# Substitutions in a minibinder against a cupin domain-containing protein

The target is a cupin domain-containing protein from Burkholderiaceae.

Target sequence: MDALSDLLRLAKFEGAVYLCSNFTAPWSRAGKIPRAVCAAFNPLAGRIMPFHLVTEGSCWVSPIDDVASPIRVDSGELLVMPRGEAHLIGSSREVLREPAEDLLSICLTAPGNPMKFSHGDVPQTRLICGFFACDDTLMDPVLSGLPRMFKTDFRNDPQSAWLESTIKLAAVEAAEWRAGSAVWLARLSELLFVVAVRRYLEALPVDRTRWVAGRV

Starting binder sequence: MTELEKALEEFKKAYKELMKELEESGGDPEEIQELKDYEMAVKFFQRQGNKKALENNLKLFFDKFLNR

Co-folded model of the target and the binder:
């Protein structure tokens, strides 16, 4: 058993999906998950990490305290906030400078299936939104090295071509919602995060990869 | 009425009373936000149908604000 697998198991790492959404520009939302949600979801977890998987189109994301430095997130990419930081997500750099309502609030007020939401007639961006929860102390050595906005592009990994097909399957699952889709999408998102962390760790300088030596 | 339904009714009453007291006394903004976060969690897990998380949320609330 490799060290990463043991760590994730001991840390009680798990994910949840709370929203599958379609947006027509212009749009903007604030992203954060309250501590009470994390504590109730996994009382043993001290860490919550919002995530956004873009399955079609693109969006812009910035930390709430640094709207001057947004990043673009394209279809086939997963964005994770490893420190649980509040952020803005929207259709353009410009809309991120405007006040925004919480993304989570959609799932509290949307009519019908709370897991699905469409804004506008012609979707331009499709998102799967959720969060990961884990033990903070056990995971902090790995997570503290990640960027505050941790983006992974699964389309441009020549050794992981199956991941692009897997994200296309997630898009179909979100669109054709069936019994178990929330769990299915959560488990898929967990898989993508494990791959993202593994790639990050493998890209570290030699002196920083000592604790992953057991995976060899 | 189920135990969960009773706990939810008790939560709604306690939340209203605590929020009213804090707002009338000019209470700590952080404590007000914490109460709002517990209400958000109740609504969130009710809509998800996650009874385990809902029960956890109510227990944490009662422990913290009602010393139960």
């Amino acid at each position: 058993m490799d060290a990463l697998s043991d760590l994730l198991r001991l840390a009680k790492f798990e994910g949840a999906v709370y929203l599958c959404s379609n947006f027509t520009a212009p749009w903007s939302r604030a992203g954060k998950i309250p501590r009470a949600v994390c504590a109730a979801f996994n009382p043993l977890a001290g860490r919550i990490m919002p995530f956004h998987l873009v399955t079609e189109g693109s969006c812009w994301v910035s930390p709430i305290d640094d709207v001057a430095s947004p990043i673009r997130v394209d279809s086939g990419e997963l964005l994770v906030m490893p420190r649980g930081e509040a952020h803005l997500i929207g259709s353009s750099r410009e809309v991120l400078r405007e006040p925004a309502e919480d993304l989570l609030s959609i799932c509290l007020t949307a009519p019908g299936n709370p897991m699905k939401f469409s804004h506008g007639d012609v979707p331009q961006t499709r998102l799967i939104c959720g969060f990961f929860a884990c033990d903070d102390t056990l995971m902090d050595p790995v997570l503290s090295g990640l960027p505050r906005m941790f983006k992974t592009d699964f389309r441009n990994d020549p050794q992981s071509a199956w991941l692009e097909s897997t994200i296309k399957l997630a898009a179909v699952e979100a669109a054709e919602w069936r019994a178990g889709s929330a769990v299915w999408l959560a488990r898929l998102s967990e898989l993508l995060f494990v791959v993202a962390v593994r790639r990050y760790l493998e890209a570290l300088p030699v002196d920083r990869t000592r604790w992953v030596a057991g995976r060899v | 009425m189920t135990e969960l339904e009773k706990a939810l009714e008790e939560f709604k009453k306690a939340y209203k009373e605590l929020m009213k007291e804090l707002e009338e006394s000019g209470g700590d903004p952080e404590e007000i936000q914490e109460l709002k976060d517990y209400e958000m969690a109740v609504k969130f897990f009710q809509r998800q149908g996650n009874k385990k998380a809902l029960e956890n949320n109510l227990k944490l609330f009662f422990d913290k604000f009602l010393n139960r």

Nothing here was measured; the structures and outcomes alike are computed predictions.

## Trial 1: Y38R and F45I

Y38R and F45I versus the baseline, our starting design: a large predicted advantage to the baseline. Binder Phe45 lies against target Val37, Ala40 and Phe41, whereas isoleucine reaches only Ala40. Binder Arg38 just grazes target Ala36, where the tyrosine rested, and binder Asn56 loses its hold on target Ala40 and Pro43. Poorer coverage of this nonpolar patch probably accounts for the loss.

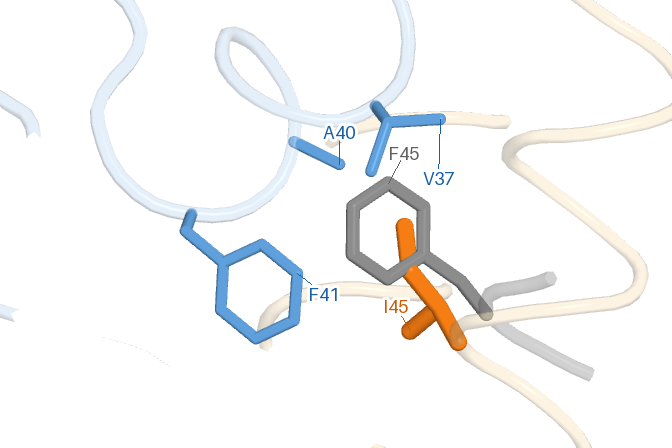
F45I beside target Val37, Ala40 and Phe41, with the old side chain gray, the new one orange and target residues blue. In every panel, a dashed line is a polar contact in that particular model; a bond that most other predictions lack is treated as absent in the text.

## Trial 2: A41F, F44W and N56W

The takeaway for A41F, F44W and N56W is that predicted binding deteriorates sharply. The variant cannot be placed reliably, so we have only the old contacts to read. Binder Ala41 sits against target Ala36 and Val37, and binder Phe44 among target Tyr18, Val37, Leu104 and Cys107. Larger side chains may simply not fit.

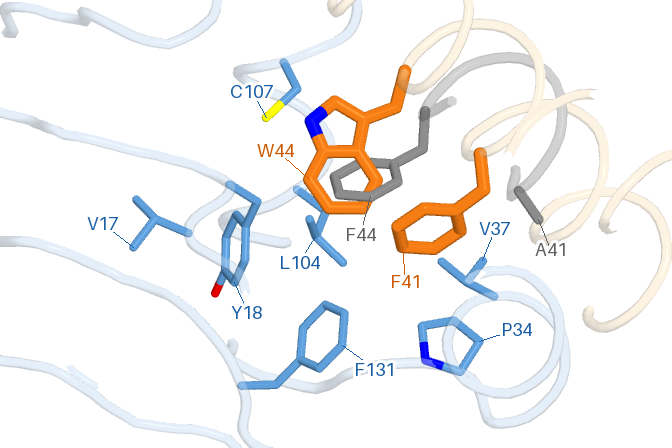
F44W and A41F near target Tyr18, Val37, Leu104 and Cys107.

## Trial 3: A41H, F44I and N57D

With A41H, F44I and N57D, the binder likely ranks far below the baseline. Again, no dependable arrangement emerges. Histidine may crowd the space that binder Ala41 fills, while binder Asp57 would bring a charge next to the methyl group of target Ala40.

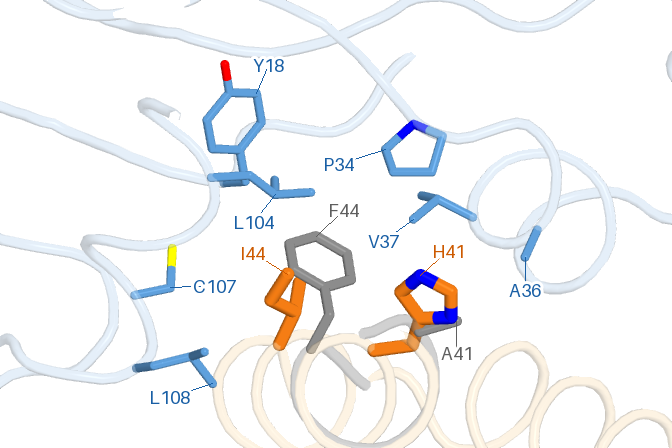
F44I and A41H near target Tyr18, Ala36, Val37 and Leu104.

## Trial 4: D37E, A53Y and L60I

Consider D37E, A53Y and L60I, which together worsen predicted binding. Binder Glu37 adds a hydrogen bond to the backbone of target Arg35, binder Tyr53 bonds to target Glu14 and leans on Phe41, and binder Ile60 still meets target Ala39. Although binder Asn56 slips off target Pro43, the contacts do not really explain the decline. Extra hydrogen bonds need not make a better design.

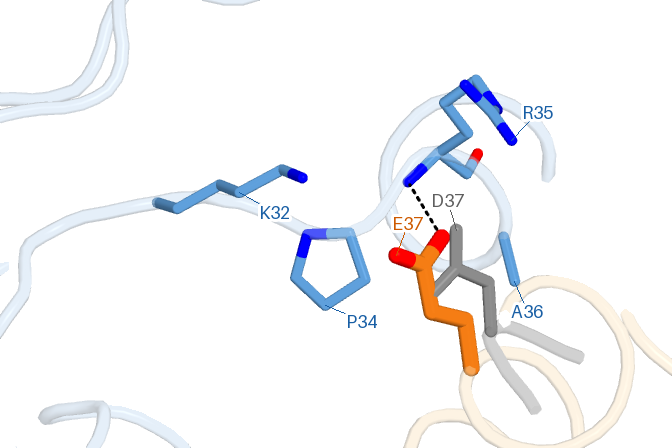
D37E beside target Lys32, Pro34, Arg35 and Ala36.

## Trial 5: F44L, F45I and N56R

After F44L, F45I and N56R, the modelled interface is much less stable. The binder's position becomes uncertain. Both of its central aromatic rings are gone, along with the asparagine that bonds to the backbone of target Ala40, and we cannot separate their effects.

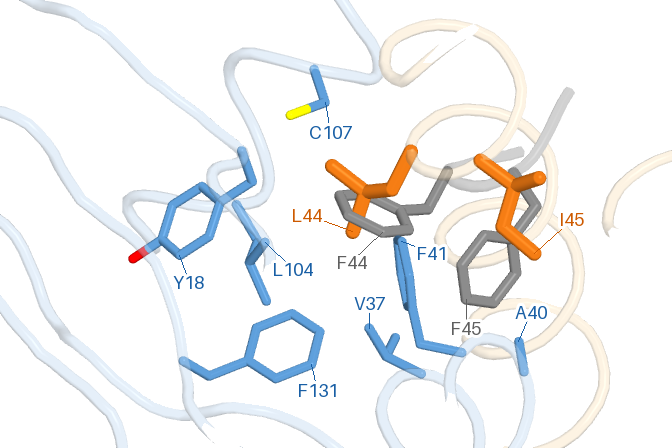
F44L and F45I among target Tyr18, Val37, Phe41 and Leu104.

## Trial 6: E34R, N57M and L60E

E34R, N57M and L60E are predicted to be strongly detrimental to binding. Binder position 34 makes no lasting contact either way, and Met57 and Glu60 still meet target Ala40 and Ala39, respectively. However, binder Ala41 and Phe44 both lose target Val37. A carboxylate against a nonpolar surface could be unsettling the fit.

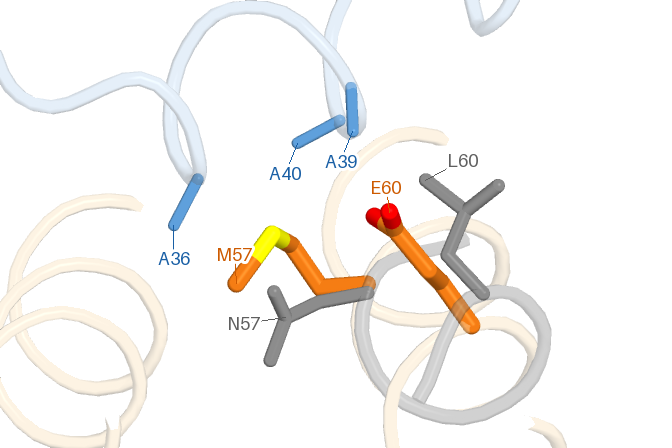
N57M and L60E opposite target Ala36, Ala39 and Ala40.

## Trial 7: Y38I, M40S and N56V

Y38I, M40S and N56V versus the baseline: the prediction heavily favors the baseline. There is no trustworthy complex to inspect. Serine is probably too short and polar to replace binder Met40 against target Leu104 and Leu108, and valine cannot make the side-chain hydrogen bond of binder Asn56.

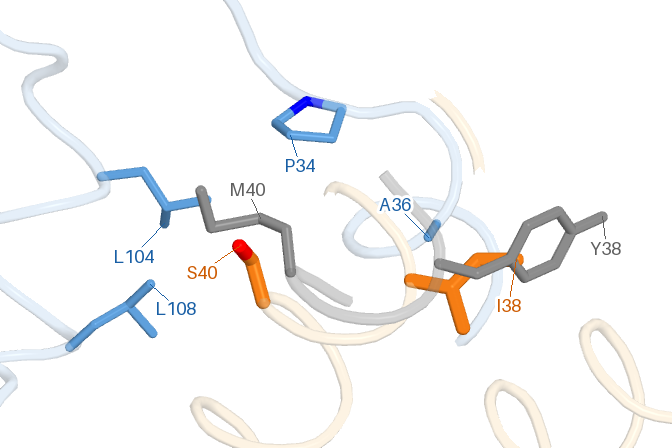
M40S and Y38I near target Pro34, Ala36, Leu104 and Leu108.

## Trial 8: K43L, F45E and A53G

For K43L, F45E and A53G, computed binding falls steeply. The binder finds no convincing seat. I suspect the charge replacing binder Phe45, which faces hydrophobic target Val37 and Phe41, though glycine could also weaken the binder's third helix.

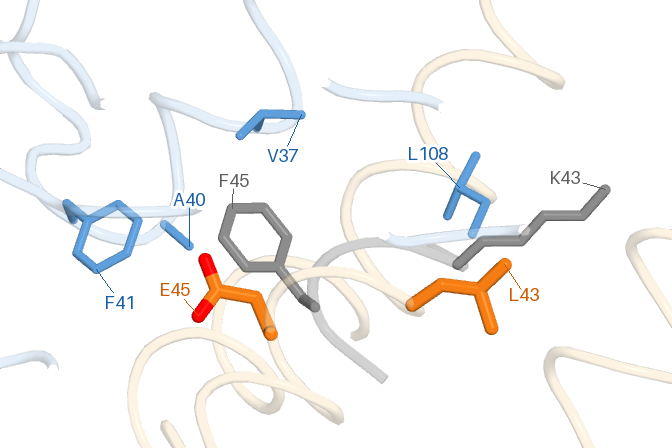
F45E and K43L near target Val37, Ala40, Phe41 and Leu108.

## Trial 9: K43H, F44Y and R47Q

With K43H, F44Y and R47Q, the design is expected to bind far less well than the baseline. Binder Arg47 hydrogen-bonds to the backbone of target Cys107 and Ala110, while the shorter glutamine only brushes Cys107. Binder Tyr44 also lacks phenylalanine's contact with target Leu104. Binder His43 settles against target Leu108, apparently without making up the difference.

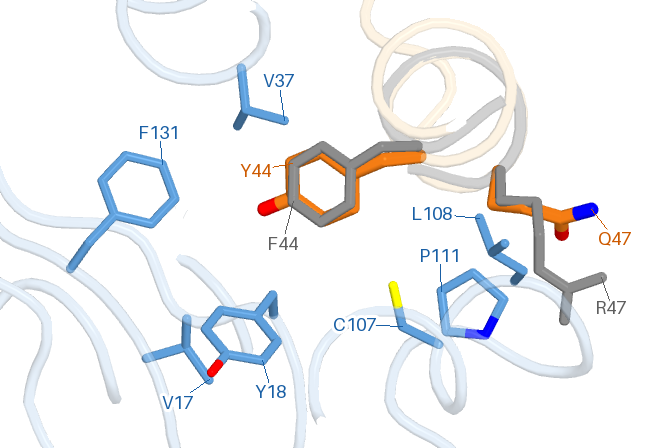
F44Y and R47Q beside target Tyr18, Val37, Cys107 and Leu108.

## Trial 10: N57F and L60E

Take N57F and L60E, which greatly weaken modelled binding. The new contacts cannot be assigned, but binder Asn57 and Leu60 originally face target Ala40 and Ala39. This is a second poor result involving Glu60, consistent with an unwelcome charge, although the bulky phenylalanine may contribute.

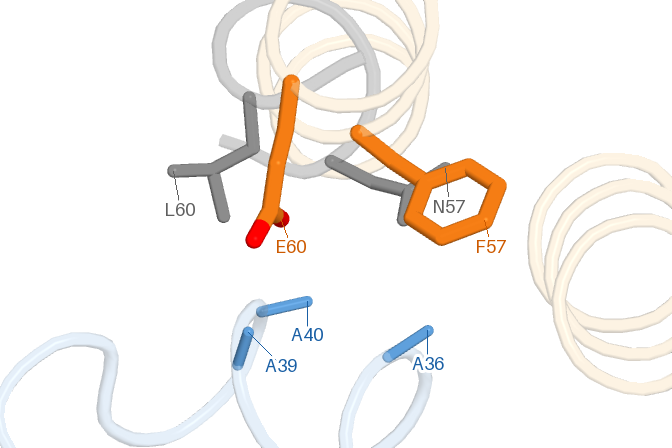
N57F and L60E opposite target Ala36, Ala39 and Ala40.

## Trial 11: A41E and A53I

The interface after A41E and A53I is predicted to be far less stable. Its geometry is unresolved, as with both earlier replacements of binder Ala41. Each came with other substitutions, but together they suggest little room beside target Ala36 and Val37.

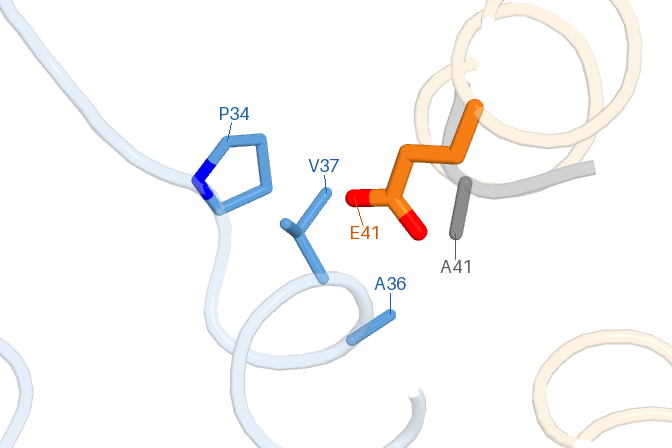
A41E beside target Pro34, Ala36 and Val37.

## Trial 12: E34D, R47I and A53Y

Relative to the baseline, E34D, R47I and A53Y are expected to harm binding severely. No clear binding mode appears. Isoleucine has no side-chain donor to replace the bonds from binder Arg47 to the target backbone, which seems a likelier cause than the change at noncontacting binder position 34.

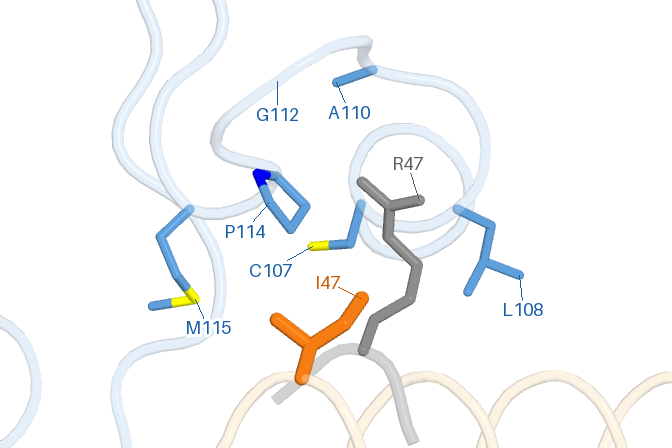
R47I near target Cys107, Leu108, Ala110 and Pro114.

## Trial 13: R47E and L60Y

R47E and L60Y versus the baseline: a wide predicted margin for the baseline, which is still the starting design. Binder Glu47 loses arginine's hydrogen bonds and merely skims target Pro114, and binder Phe44 loses target Val37 and Leu104. Binder Tyr60 keeps target Ala39, and binder Asn57 gains a bond to the backbone of target Ala36. All three replacements of Arg47 point toward a need for a long, positively charged donor.

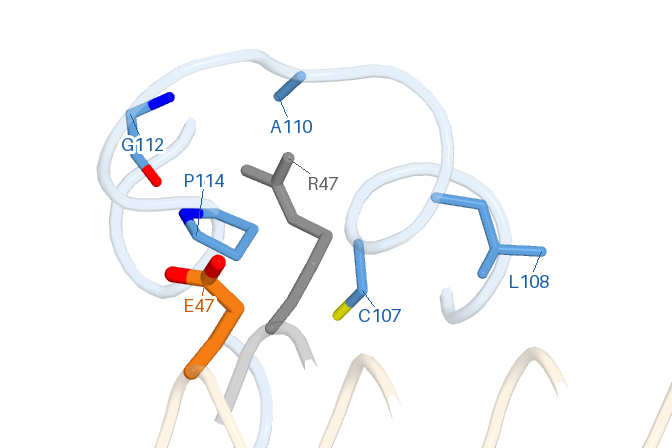
R47E near target Cys107, Ala110 and Pro114.

## Trial 14: M40L, K52R and K59D

The takeaway for M40L, K52R and K59D is that predicted binding improves. Binder Lys52 had no persistent partner, but Arg52 forms a salt bridge with target Glu14 and a hydrogen bond to the backbone of target Phe41. Binder Leu40 preserves methionine's contacts with target Leu104 and Leu108, and binder position 59 stays out of the interface. Arginine's forked, multi-donor tip is an attractive explanation, though it is not tested alone. All three substitutions enter the baseline.

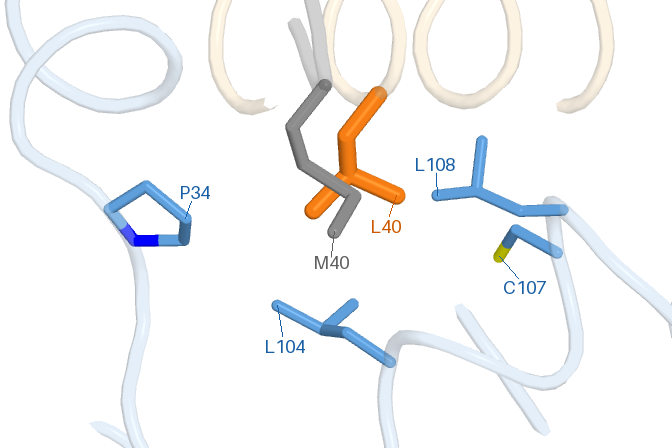
M40L beside target Pro34, Leu104, Cys107 and Leu108.

## Trial 15: E23R, F44L and N57A

With E23R, F44L and N57A, the binder ranks above the new baseline in predicted binding. The contacts do not show why. Binder Leu44 keeps target Tyr18 and Leu104 but gives up Val37 and Cys107, binder Ala57 scarcely reaches target Ala40, and binder position 23 has no steady partner before or after. Leucine is evidently acceptable at 44 here, which shifts suspicion in trial 5 toward F45I or N56R. This variant becomes the baseline.

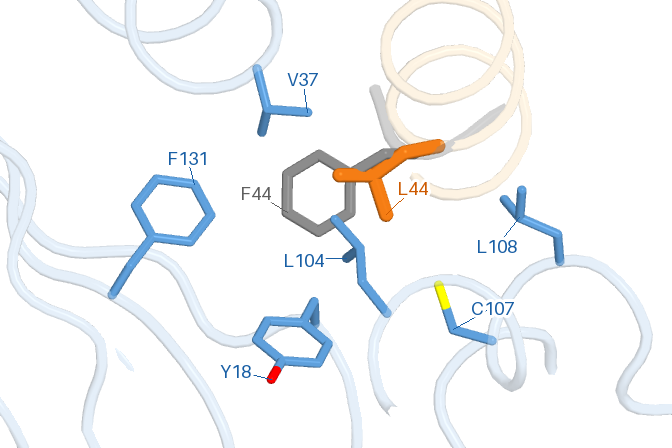
F44L among target Tyr18, Val37, Leu104 and Cys107.

## Trial 16: Y38W and Q48L

Consider Y38W and Q48L, which improve modelled binding. Binder Leu48 gives up glutamine's hydrogen bond to the backbone of target Val17, keeps target Met115 and adds Tyr18. Binder Trp38 covers target Ala36, as tyrosine did. Nearby, binder Ala41, Leu44 and Phe45 pick up target Ala36, Val37 and Phe131, respectively. Broader nonpolar packing plausibly outweighs the lost bond, and both substitutions are kept.

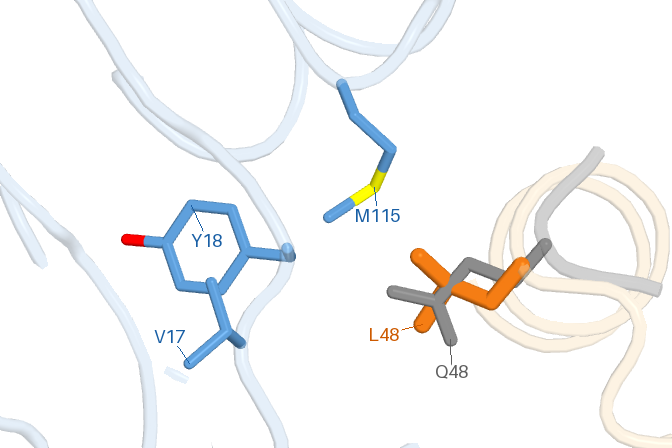
Q48L beside target Val17, Tyr18 and Met115.

## The resulting design

The best design is that of trial 16, carrying E23R, Y38W, M40L, F44L, Q48L, K52R, N57A and K59D. It is predicted to bind far better than the start, with a confidently modelled interface.

Final sequence: MTELEKALEEFKKAYKELMKELRESGGDPEEIQELKDWELAVKLFQRLGNKRALENALDLFFDKFLNR

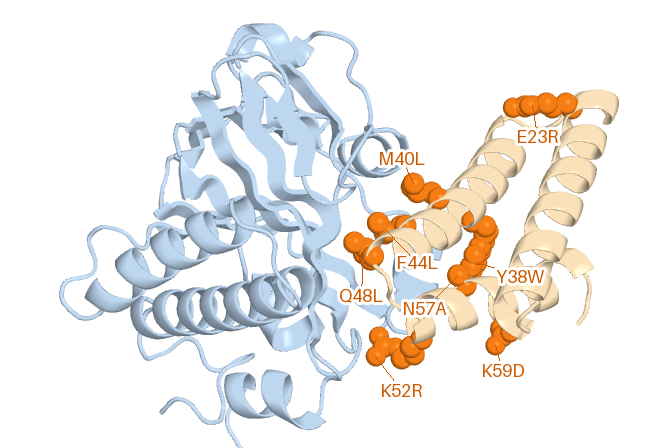
The whole final complex, with the target pale blue, the binder pale orange and side chains that differ from the start as orange spheres.

## What this target wants from a binder

The predictions favor a largely nonpolar face on the binder's second helix. At its center, a small Ala41 fits against target Ala36 and Val37, and an aromatic Phe45 spans target Val37, Ala40, Phe41 and Phe131. Binder leucines at 40, 44 and 48 cover the target surface around Leu104, Leu108, Tyr18 and Met115. An aromatic ring at binder position 38 rests on target Ala36, and Leu60 of the third helix on target Ala39.

The favored polar contacts go mostly to the target's backbone: binder Arg47 to Cys107, binder Asn56 to Ala40, and binder Arg52 to Phe41, with that last arginine also pairing with target Glu14.

The predictions argue against enlarging binder Ala41, removing the ring at 45, replacing Arg47 or Asn56, or putting serine at 40 or glutamate at 60. Because every trial changes several residues, each of these preferences remains an inference.